Interviewer: An aromatic residue stands out on one strand of this target, a phenylalanine surrounded by side chains from a helical minibinder. Here are the sequences.

The target, a restriction endonuclease from an unclassified Paenibacillus, or possibly one domain of it: MSFNNSFPPERMYPNAELSPEEYELFVLNYFRKTYPFAEIAHRKDIVGFDGVYNIDLTIRFEELGVHFLVLVECKHHKSPVKRDYVQVLKDRIRSSGAHKGILVSSSSFQCGATTYAKAHNIALIRVINDEFRYEIRSNRVP

The starting binder: SEERKEKLKKLYEEALDVMDQYMDVAFDYDEAKDPEEAEERIQELEDEFYPVAEELLEAGADPKKVEFLIMIF

Modelled complex:
């Protein structure tokens, strides 16, 4: 399913109406607006030391030849996000050498997921309508 | 100028290096032999990172780009 002029990503629609890919594109547009100086790609293969991984969104920032990489995974589920999803993201961060990972969800995070994410410096963003809110940003800062 | 660009590049490289060290400690936090030592190392890296971010701003880095680094730290 693709977006058209009738359904721009920024519009206030119930999250349940978006397909997983449409949700990923909605999140993509948010990050492109927030970090216009960064390269933000959708469904890009990232080479790690133990394999190649297709990542929902990547944020690449480069300045004067210095490179930063952030991995972003999007979950558009009705049920709360489980710890397992954060564990997979952690593994991909370690494999790729990314400097940060963010899990973005339209639904809530289970207690075990938030505890795990905080312990490993992985960010969790909850999206309600079009508002993005950090539930966890880092392991030390609320 | 070329001196300003070289200074900025070194500061970005330093920021990246600190962030890599921070991730190493944070990623293995639950495996730390001494949790107090891990907390001290994390604090030391934070004390190192934020002055680098300030130096970037003083050297003329785009504030929005420095904000990005702070947000992902």
């Amino acid at each position: 399913m693709s977006f058209n002029n009738s359904f721009p990503p920024e519009r206030m629609y119930p999250n349940a109406e978006l397909s997983p890919e449409e949700y990923e594109l909605f999140v993509l547009n948010y990050f492109r607006k927030t970090y216009p100086f960064a390269e933000i790609a959708h469904r890009k293969d990232i080479v790690g030391f133990d394999g190649v991984y297709n990542i929902d969104l990547t944020i690449r920032f480069e300045e004067l030849g210095v490179h930063f990489l952030v991995l972003v995974e999007c979950k558009h589920h009705k049920s709360p996000v489980k710890r397992d999803y954060v564990q997979v993201l952690k593994d991909r961060i370690r494999s790729s050498g990314a400097h940060k990972g963010i899990l973005v969800s339209s639904s809530s995070f289970q207690c075990g997921a938030t505890t795990y994410a905080k312990a490993h410096n992985i960010a969790l963003i909850r999206v309600i309508n079009d508002e993005f809110r950090y539930e966890i940003r880092s392991n030390r800062v609320p | 100028s070329e001196e300003r660009k070289e200074k900025l590049k070194k500061l970005y490289e330093e920021a990246l290096d600190v962030m890599d060290q921070y991730m190493d400690v944070a990623f293995d936090y639950d495996e730390a032999k001494d949790p107090e030592e891990a907390e001290e190392r994390i604090q030391e890296l934070e004390d190192e990172f934020y002055p680098v971010a300030e130096e970037l701003l003083e050297a003329g880095a785009d504030p929005k780009k420095v904000e990005f680094l702070i947000m992902i730290f």

How do they meet?

Designer: The binder's first and third helices flank that residue, target Phe68, while its second helix reaches target Arg140. All structures and binding changes here are computed, with no measurement to confirm them.

Interviewer: One variant changes binder leucine 8 to alanine, glutamate 13 to leucine, leucine 16 to isoleucine and leucine 69 to phenylalanine. Is it an improvement?

Designer: Leu8 and Glu13 graze the target; Leu16 contacts its Val66, Phe68 and His99, and Leu69 its Phe61 and Phe68. The prediction is a large step backward. Ala8 lacks steady contact and Leu13 gains target Leu64, while Ile16 loses target His99 and Phe69 adds Glu63. Binder Tyr12 also loses contacts, so the larger ring may crowd this patch, though no replacement is isolated.

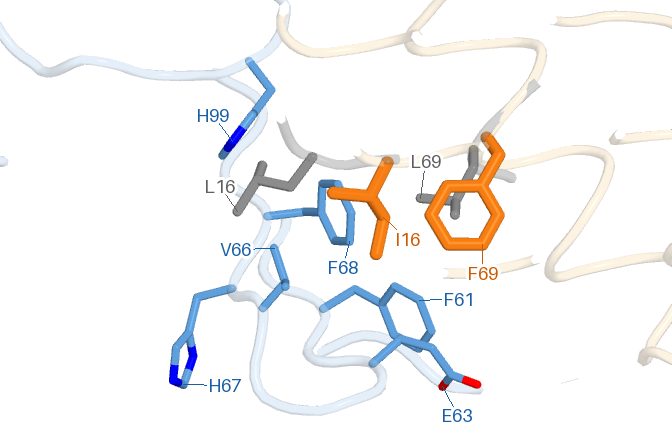
Leucine 16 to isoleucine and leucine 69 to phenylalanine near target Phe61, Phe68 and His99, with old side chains gray, new ones orange and target residues blue. In every panel, a dashed line is a polar contact in that particular model; only those that persist from model to model count as bonds in the text.

Interviewer: Does methionine 19 to arginine, with methionine 71 to tryptophan, gain binding?

Designer: Met19 rests against target Phe68, and Met71 against target Tyr134 and Arg137. The pair is predicted to lose binding. Arg19 hydrogen-bonds to the backbone of target His99, and Trp71 reaches target Phe31, Tyr35, Ile59, Val70 and Ile102. Yet binder Tyr12 and Leu69 both leave target Phe61, suggesting that the added bulk unseats its neighbours.

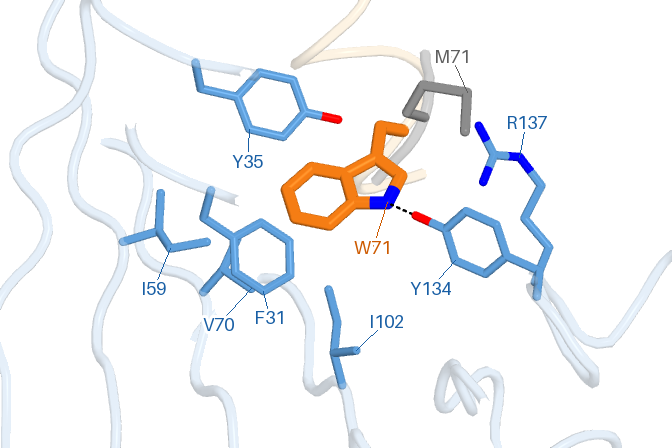
Methionine 71 to tryptophan among target Phe31, Tyr35, Ile102 and Tyr134.

Interviewer: Is glutamate 39 to tryptophan, with leucine 69 to phenylalanine, predicted to bind more strongly?

Designer: Glu39, on the second helix, forms a salt bridge with target Arg140; Leu69 lies on the target's Phe61 and Phe68. Predicted binding is far weaker. Trp39 trades the bridge for target Asn139 and Val141. Phe69 keeps both aromatic partners, but binder Tyr12 again loses target Phe61. Either replacement could contribute.

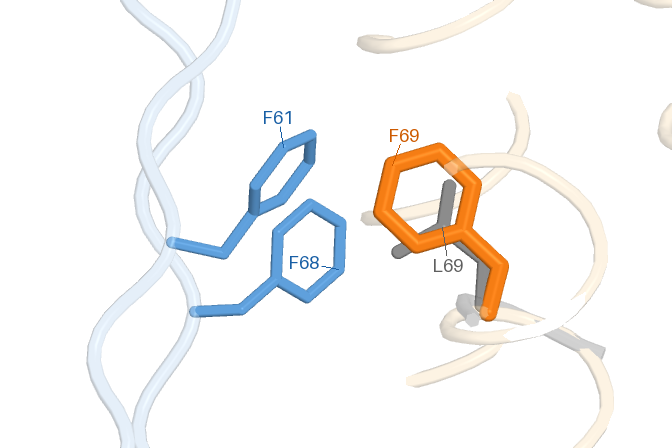
Leucine 69 to phenylalanine beside target Phe61 and Phe68.

Interviewer: Take methionine 19 to phenylalanine, alanine 26 to tyrosine, isoleucine 42 to leucine and isoleucine 72 to leucine. Is the effect positive, negative or null?

Designer: In order, the old residues touch target Phe68, Asn121, Arg140, and Val70 with Lys100. The computed effect is null. Phe19 moves to target His99, Tyr26 spans target Ala119 to Asn121, and Leu72 meets target Phe68. Leu42 loses its contact and binder Phe27 loses some too, so gains and losses may cancel.

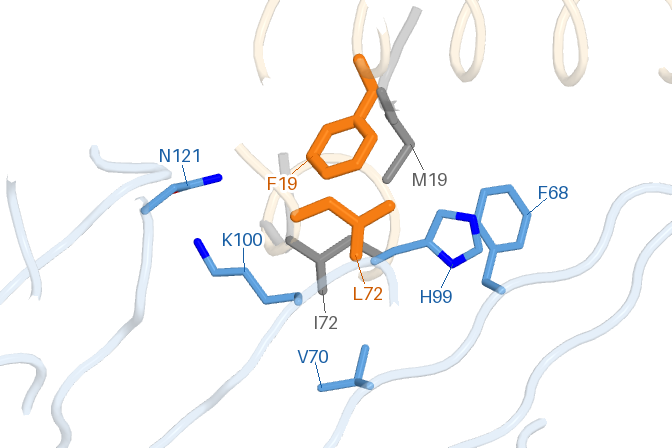
Isoleucine 72 to leucine and methionine 19 to phenylalanine near target Phe68, His99 and Lys100.

Interviewer: How does glutamine 43 to glutamate, with leucine 69 to phenylalanine, alter the interaction?

Designer: Gln43 hydrogen-bonds to target Arg140, and Leu69 touches target Phe61 and Phe68. The modelled interaction is diminished. Glu43 forms no lasting contact despite its complementary charge, and Phe69 loses target Phe61. Every variant with Phe69 has fallen behind, which suggests leucine fits better, although other replacements always accompany it.

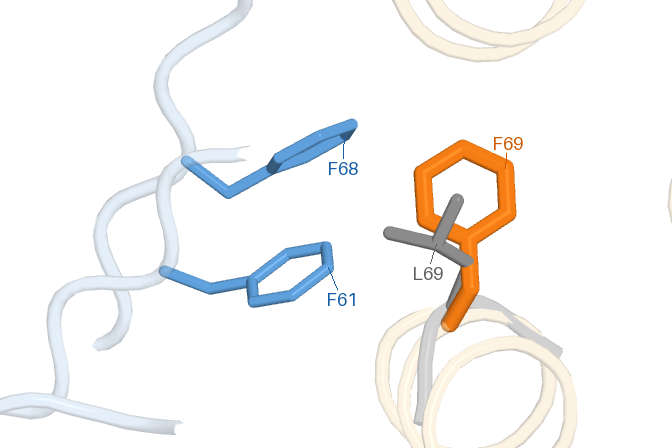
Leucine 69 to phenylalanine with target Phe61 and Phe68.

Interviewer: Should I expect lysine 64 to histidine, with glutamate 67 to arginine, to boost binding?

Designer: Both sit on the third helix, Lys64 brushing target Phe37 and Glu67 without a steady partner. A boost is predicted, and this becomes the current lead. His64 and Arg67 only skim target Phe37 and Arg140, which hardly explains it. Elsewhere, binder Met23 gains target Ile93 and Ala26 gains target His120, while Glu46 loses its salt bridge. The benefit may be indirect.

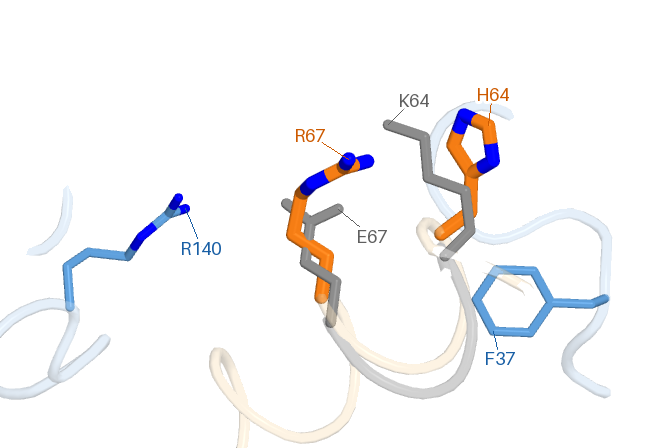
Lysine 64 to histidine and glutamate 67 to arginine near target Phe37 and Arg140.

Interviewer: On that lead, are glutamate 13 to glutamine, methionine 19 to isoleucine, alanine 26 to phenylalanine and glutamate 54 to lysine an improvement?

Designer: Glu13 grazes target Val66, Met19 touches target Phe68, Ala26 meets target His120 and Asn121, and Glu54 has no steady partner. Yes, a predicted improvement, and all four carry forward into the current lead. Ile19 adds target His99, Phe26 extends to target Asn139, and the second helix regains contact with target Arg140. Gln13 and Lys54 add no contacts. Fuller hydrophobic coverage may help, but the credit belongs to the set.

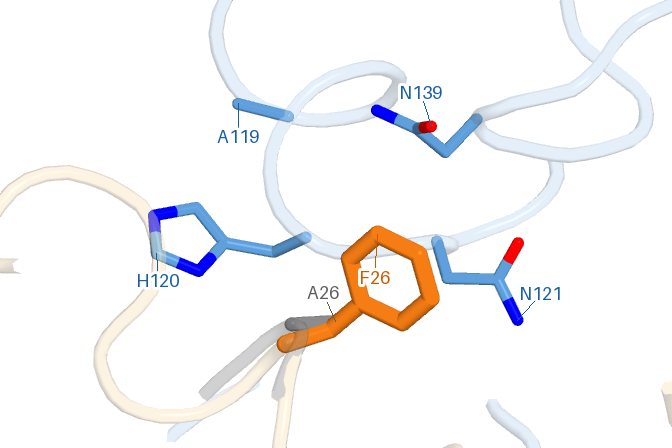
Alanine 26 to phenylalanine near target His120, Asn121 and Asn139.

Interviewer: Do tyrosine 22 to lysine, methionine 23 to glutamine, phenylalanine 26 to tyrosine and glutamate 39 to tyrosine gain binding?

Designer: Tyr22 skims target Asn121 and Arg140, Met23 contacts target Ile93 and His99, Phe26 covers target His120, Asn121 and Asn139, and Glu39 pairs with target Arg140. The prediction is neutral. Lys22 stays peripheral, Gln23 hydrogen-bonds to the backbone of target Ala98, Tyr26 retains target His120 and Asn121, and Tyr39 finds target Val141. These contacts may offset the lost ones.

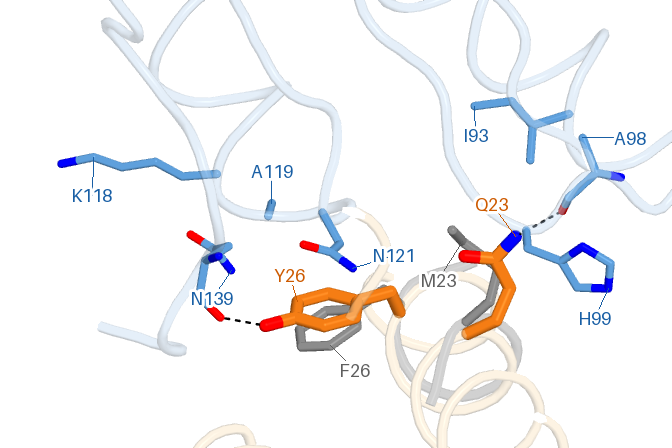
Phenylalanine 26 to tyrosine and methionine 23 to glutamine near target Ile93, Ala98 and Asn121.

Interviewer: Would aspartate 28 to asparagine, with glutamate 39 to aspartate, bind more strongly?

Designer: The old residues form salt bridges with target Arg94 and Arg140 respectively. Predicted binding is comparable. Neither new residue holds a steady contact, so these bridges seem dispensable, perhaps because water competes well for exposed charges.

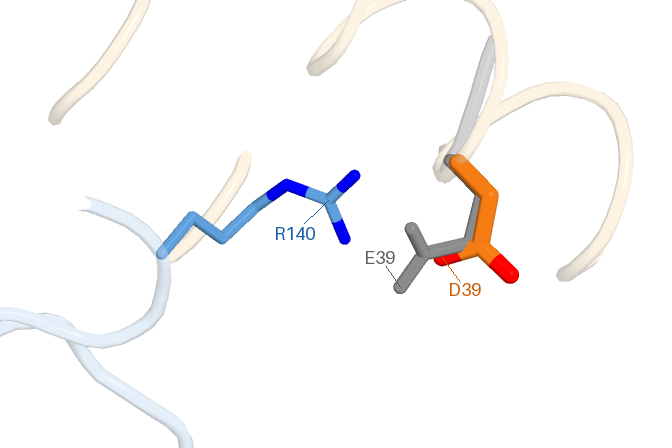
Glutamate 39 to aspartate near target Arg140.

Interviewer: What is the effect of phenylalanine 26 to proline with isoleucine 72 to leucine?

Designer: Phe26 has a backbone hydrogen bond to target His120, and Ile72 contacts target Phe68, Val70, His99 and Lys100. The computed effect is negative. Pro26 disengages, Leu72 keeps only target Phe68, and binder Phe27 loosens. Leu72 appeared earlier in a neutral variant, so proline distorting the first helix is the likelier cause.

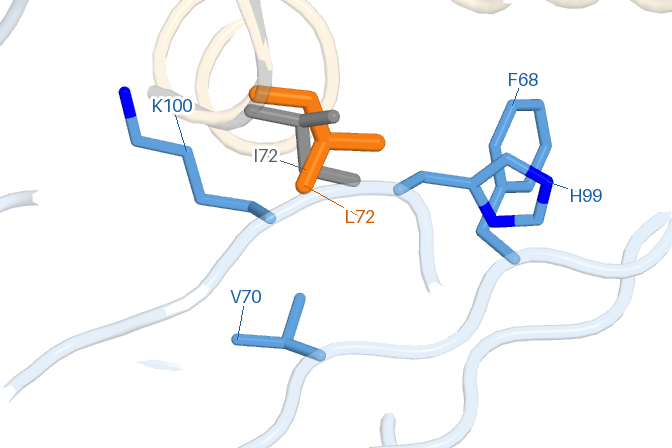
Isoleucine 72 to leucine among target Phe68, Val70, His99 and Lys100.

Interviewer: How does leucine 16 to serine, with phenylalanine 27 to isoleucine, alter the interaction?

Designer: Leu16 contacts target Val66, Phe68 and His99. Phe27 lies against target Ile93 and Arg94, its backbone bonded to target Lys90. The modelled interaction is essentially unaltered. Ser16 loses target Val66 but hydrogen-bonds to His99, and Ile27 keeps the old contacts. Position 27 apparently needs no ring.

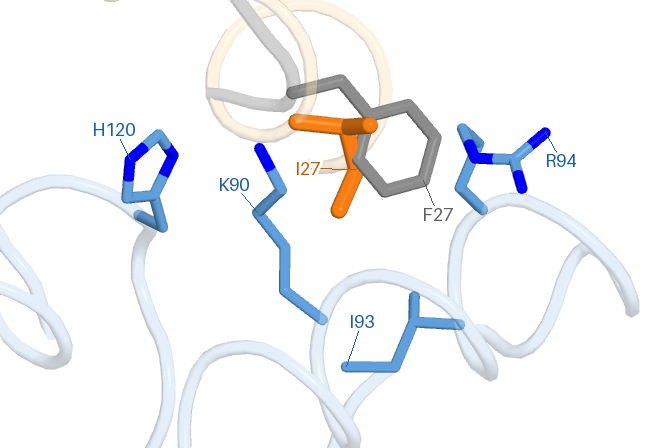
Phenylalanine 27 to isoleucine beside target Lys90, Ile93 and Arg94.

Interviewer: Should I expect a boost from lysine 65 to leucine, phenylalanine 68 to tyrosine, leucine 69 to alanine and phenylalanine 73 to methionine?

Designer: Lys65 pairs with target Glu63, and binder Phe68 nestles among target Tyr35, Phe37, Ile59, Phe61 and Val70. Leu69 touches target Phe61 and Phe68, and Phe73's backbone bonds to target Asn121. Expect a steep decline. The binder cannot be placed reliably, so its new contacts are unknown. Burying a hydroxyl at 68 while shrinking 69 could plausibly spoil the hydrophobic centre.

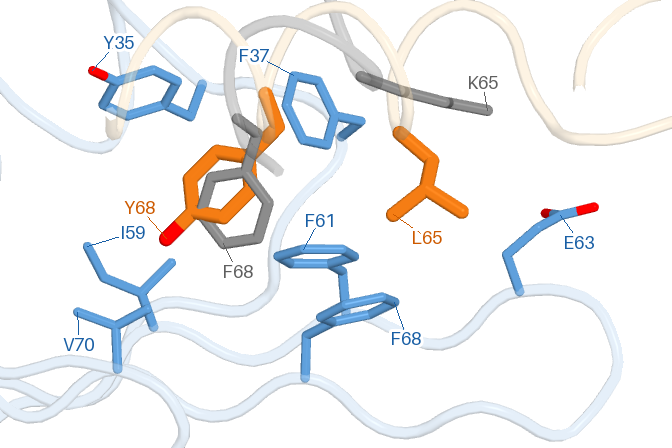
Phenylalanine 68 to tyrosine and lysine 65 to leucine near target Tyr35, Phe37, Phe61 and Glu63.

Interviewer: Are leucine 8 to tryptophan, aspartate 20 to tyrosine, phenylalanine 27 to tyrosine and phenylalanine 73 to tryptophan an improvement?

Designer: Leu8 and Asp20 graze target Leu64 and His99, Phe27 contacts target Lys90, Ile93 and Arg94, and Phe73 bonds to target Asn121. The variant is predicted to be on par. Trp8 and Tyr20 engage their partners more fully, Tyr27 keeps only target Arg94, and Trp73 preserves the backbone bond. These edges seem to accept bulk without rewarding it.

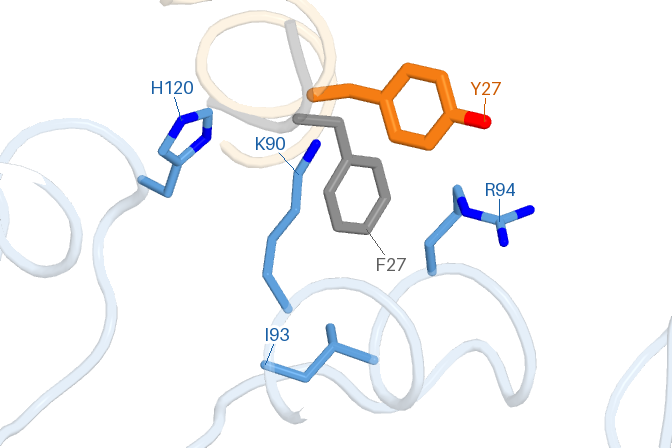
Phenylalanine 27 to tyrosine near target Lys90, Ile93 and Arg94.

Interviewer: Do leucine 16 to tyrosine, phenylalanine 26 to threonine, aspartate 30 to asparagine and phenylalanine 73 to tyrosine gain binding?

Designer: Leu16 touches target Val66, Phe68 and His99; Phe26 and Asp30 both meet target His120; Phe73 bonds to target Asn121. No, a loss is predicted. Tyr16 adds a hydrogen bond to target His99 and Tyr73 keeps its backbone bond, but Thr26 leaves target His120 and Asn30 only brushes it. Uncovering that histidine may be the cost.

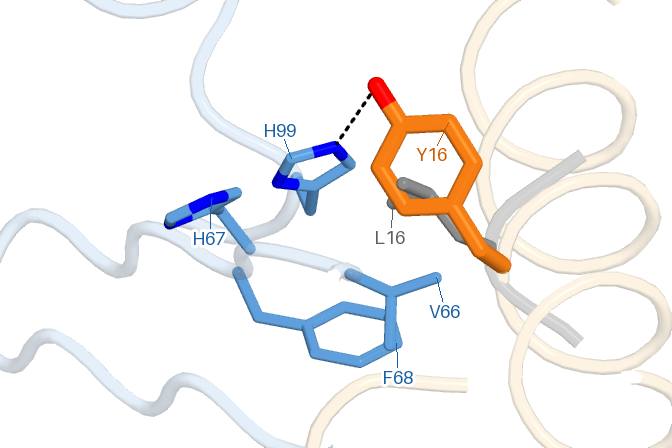
Leucine 16 to tyrosine beside target Val66, Phe68 and His99.

Interviewer: Would leucine 8 to tyrosine, with phenylalanine 27 to glutamate, bind more strongly?

Designer: Leu8 skims target Leu64, and Phe27 rests on target Ile93 and Arg94. Predicted binding is much weaker, with no trustworthy arrangement of the complex. Since a variant with tryptophan at 8 held level, I suspect Glu27. A charge may sit poorly against target Ile93, despite the basic residues nearby.

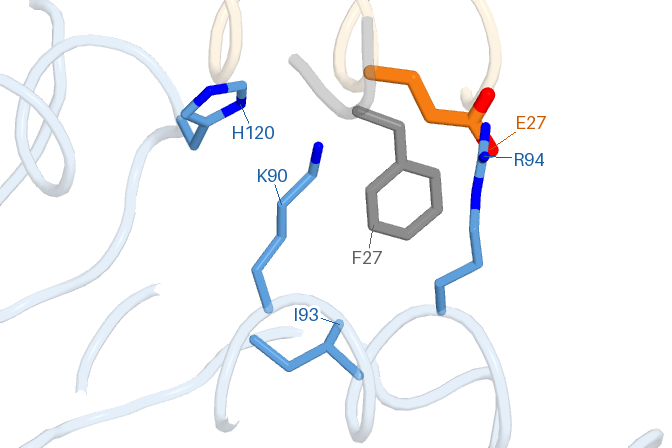
Phenylalanine 27 to glutamate, laid onto the earlier design's pose, near target Lys90, Ile93 and Arg94.

Interviewer: What is the effect of phenylalanine 27 to leucine with lysine 65 to isoleucine?

Designer: Phe27 covers target Ile93 and Arg94, while Lys65 lies along target Phe37 and Phe61 and pairs with Glu63. The computed effect is null. Both new residues keep the nonpolar contacts, though the salt bridge goes. Lysine's hydrocarbon stem may matter more here than its charge.

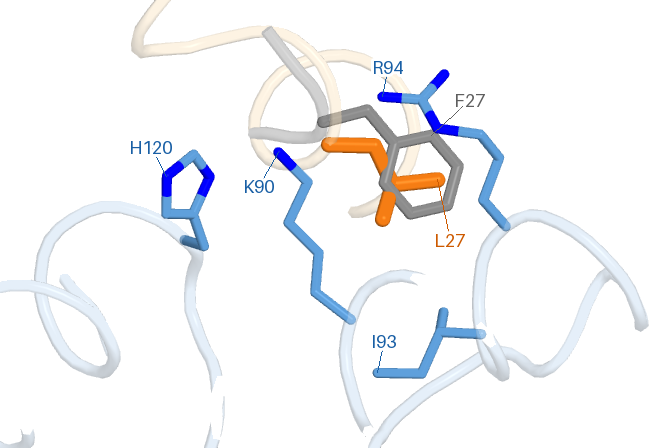
Phenylalanine 27 to leucine beside target Lys90, Ile93 and Arg94.

Interviewer: How do aspartate 20 to glutamate, histidine 64 to phenylalanine, lysine 65 to arginine and methionine 71 to histidine alter the interaction?

Designer: Asp20 grazes target His99, His64 touches target Phe37, Lys65 pairs with target Glu63, and Met71 now contacts target Tyr35 and Ile102. The modelled interaction is diminished. Glu20 hydrogen-bonds to target His99, and Phe64 and Arg65 keep their main partners. His71 bonds to target Tyr35 but loses Ile102, and binder Ile72 sheds contacts. Flexible, nonpolar methionine may suit that spot better than a rigid ring.

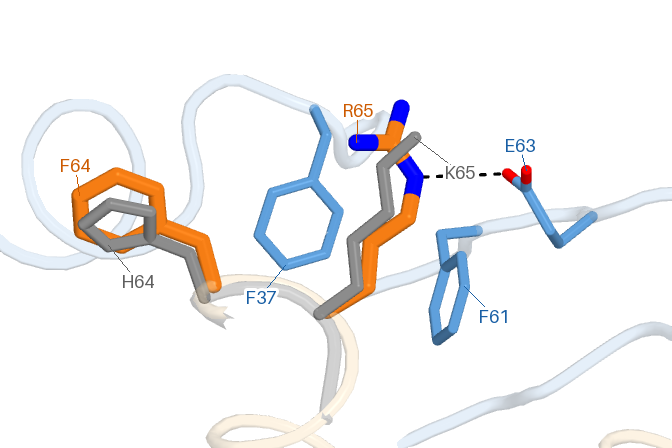
Lysine 65 to arginine and histidine 64 to phenylalanine near target Phe37, Phe61 and Glu63.

Interviewer: Should I expect lysine 5 to arginine, with leucine 16 to tyrosine, to boost binding?

Designer: Lys5 brushes target Leu64, and Leu16 contacts target Val66, Phe68 and His99. Expect no change. Arg5 settles against target Leu64 and Tyr16 adds target His67, while binder Tyr12 leaves target Phe68. This suggests Tyr16 alone did not cause the earlier decline.

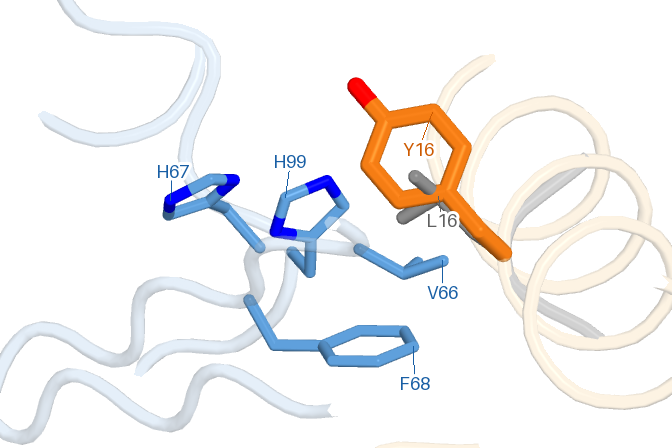
Leucine 16 to tyrosine near target Val66, His67, Phe68 and His99.

Interviewer: Is tyrosine 29 to phenylalanine, with aspartate 30 to glycine, an improvement?

Designer: These loop residues touch target Ala119 and His120 respectively. The prediction is on par. Both contacts vanish, while binder Asp24 gains a salt bridge with target Arg94. The loop's contacts seem to contribute little, or the bridge compensates.

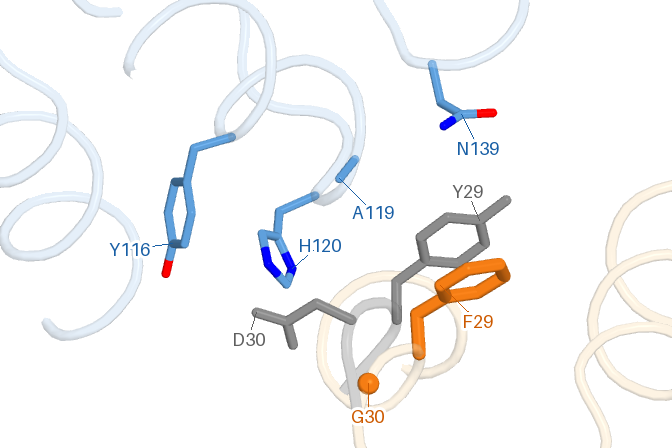
Tyrosine 29 to phenylalanine and aspartate 30 to glycine near target Ala119 and His120.

Interviewer: Which design comes out best overall?

Designer: The one carrying Gln13, Ile19, Phe26, Lys54, His64 and Arg67. It is predicted to bind better than the start, with a confidently modelled interface.

Its sequence is: SEERKEKLKKLYQEALDVIDQYMDVFFDYDEAKDPEEAEERIQELEDEFYPVAKELLEAGADPHKVRFLIMIF

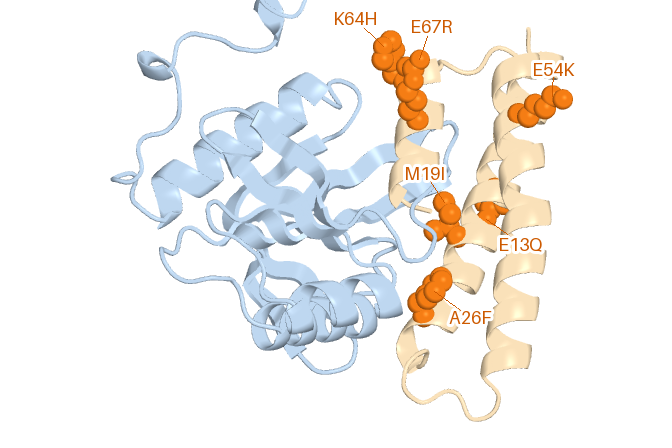
The whole final complex, with the target pale blue, the binder pale orange and side chains differing from the start as orange spheres.

Interviewer: What does this target want from a binder?

Designer: The predictions favor a close-fitting hydrophobic centre, with binder Tyr12, Ile19, Phe68, Leu69, Met71 and Ile72 covering the target surface around Tyr35, Phe61, Phe68 and Val70. They favor an aromatic residue at binder position 26 against target His120 and Asn121, and a hydrophobic one at 27 beside target Ile93. His64 and Arg67 are worth keeping, though their role is unclear. Position 16, the loop after the first helix and the salt bridges tested appear flexible.

Although the replacements always come in groups, the predictions argue against phenylalanine at 69, rings at 71, proline or threonine at 26, glutamate at 27, and reshaping 68 and 69 together.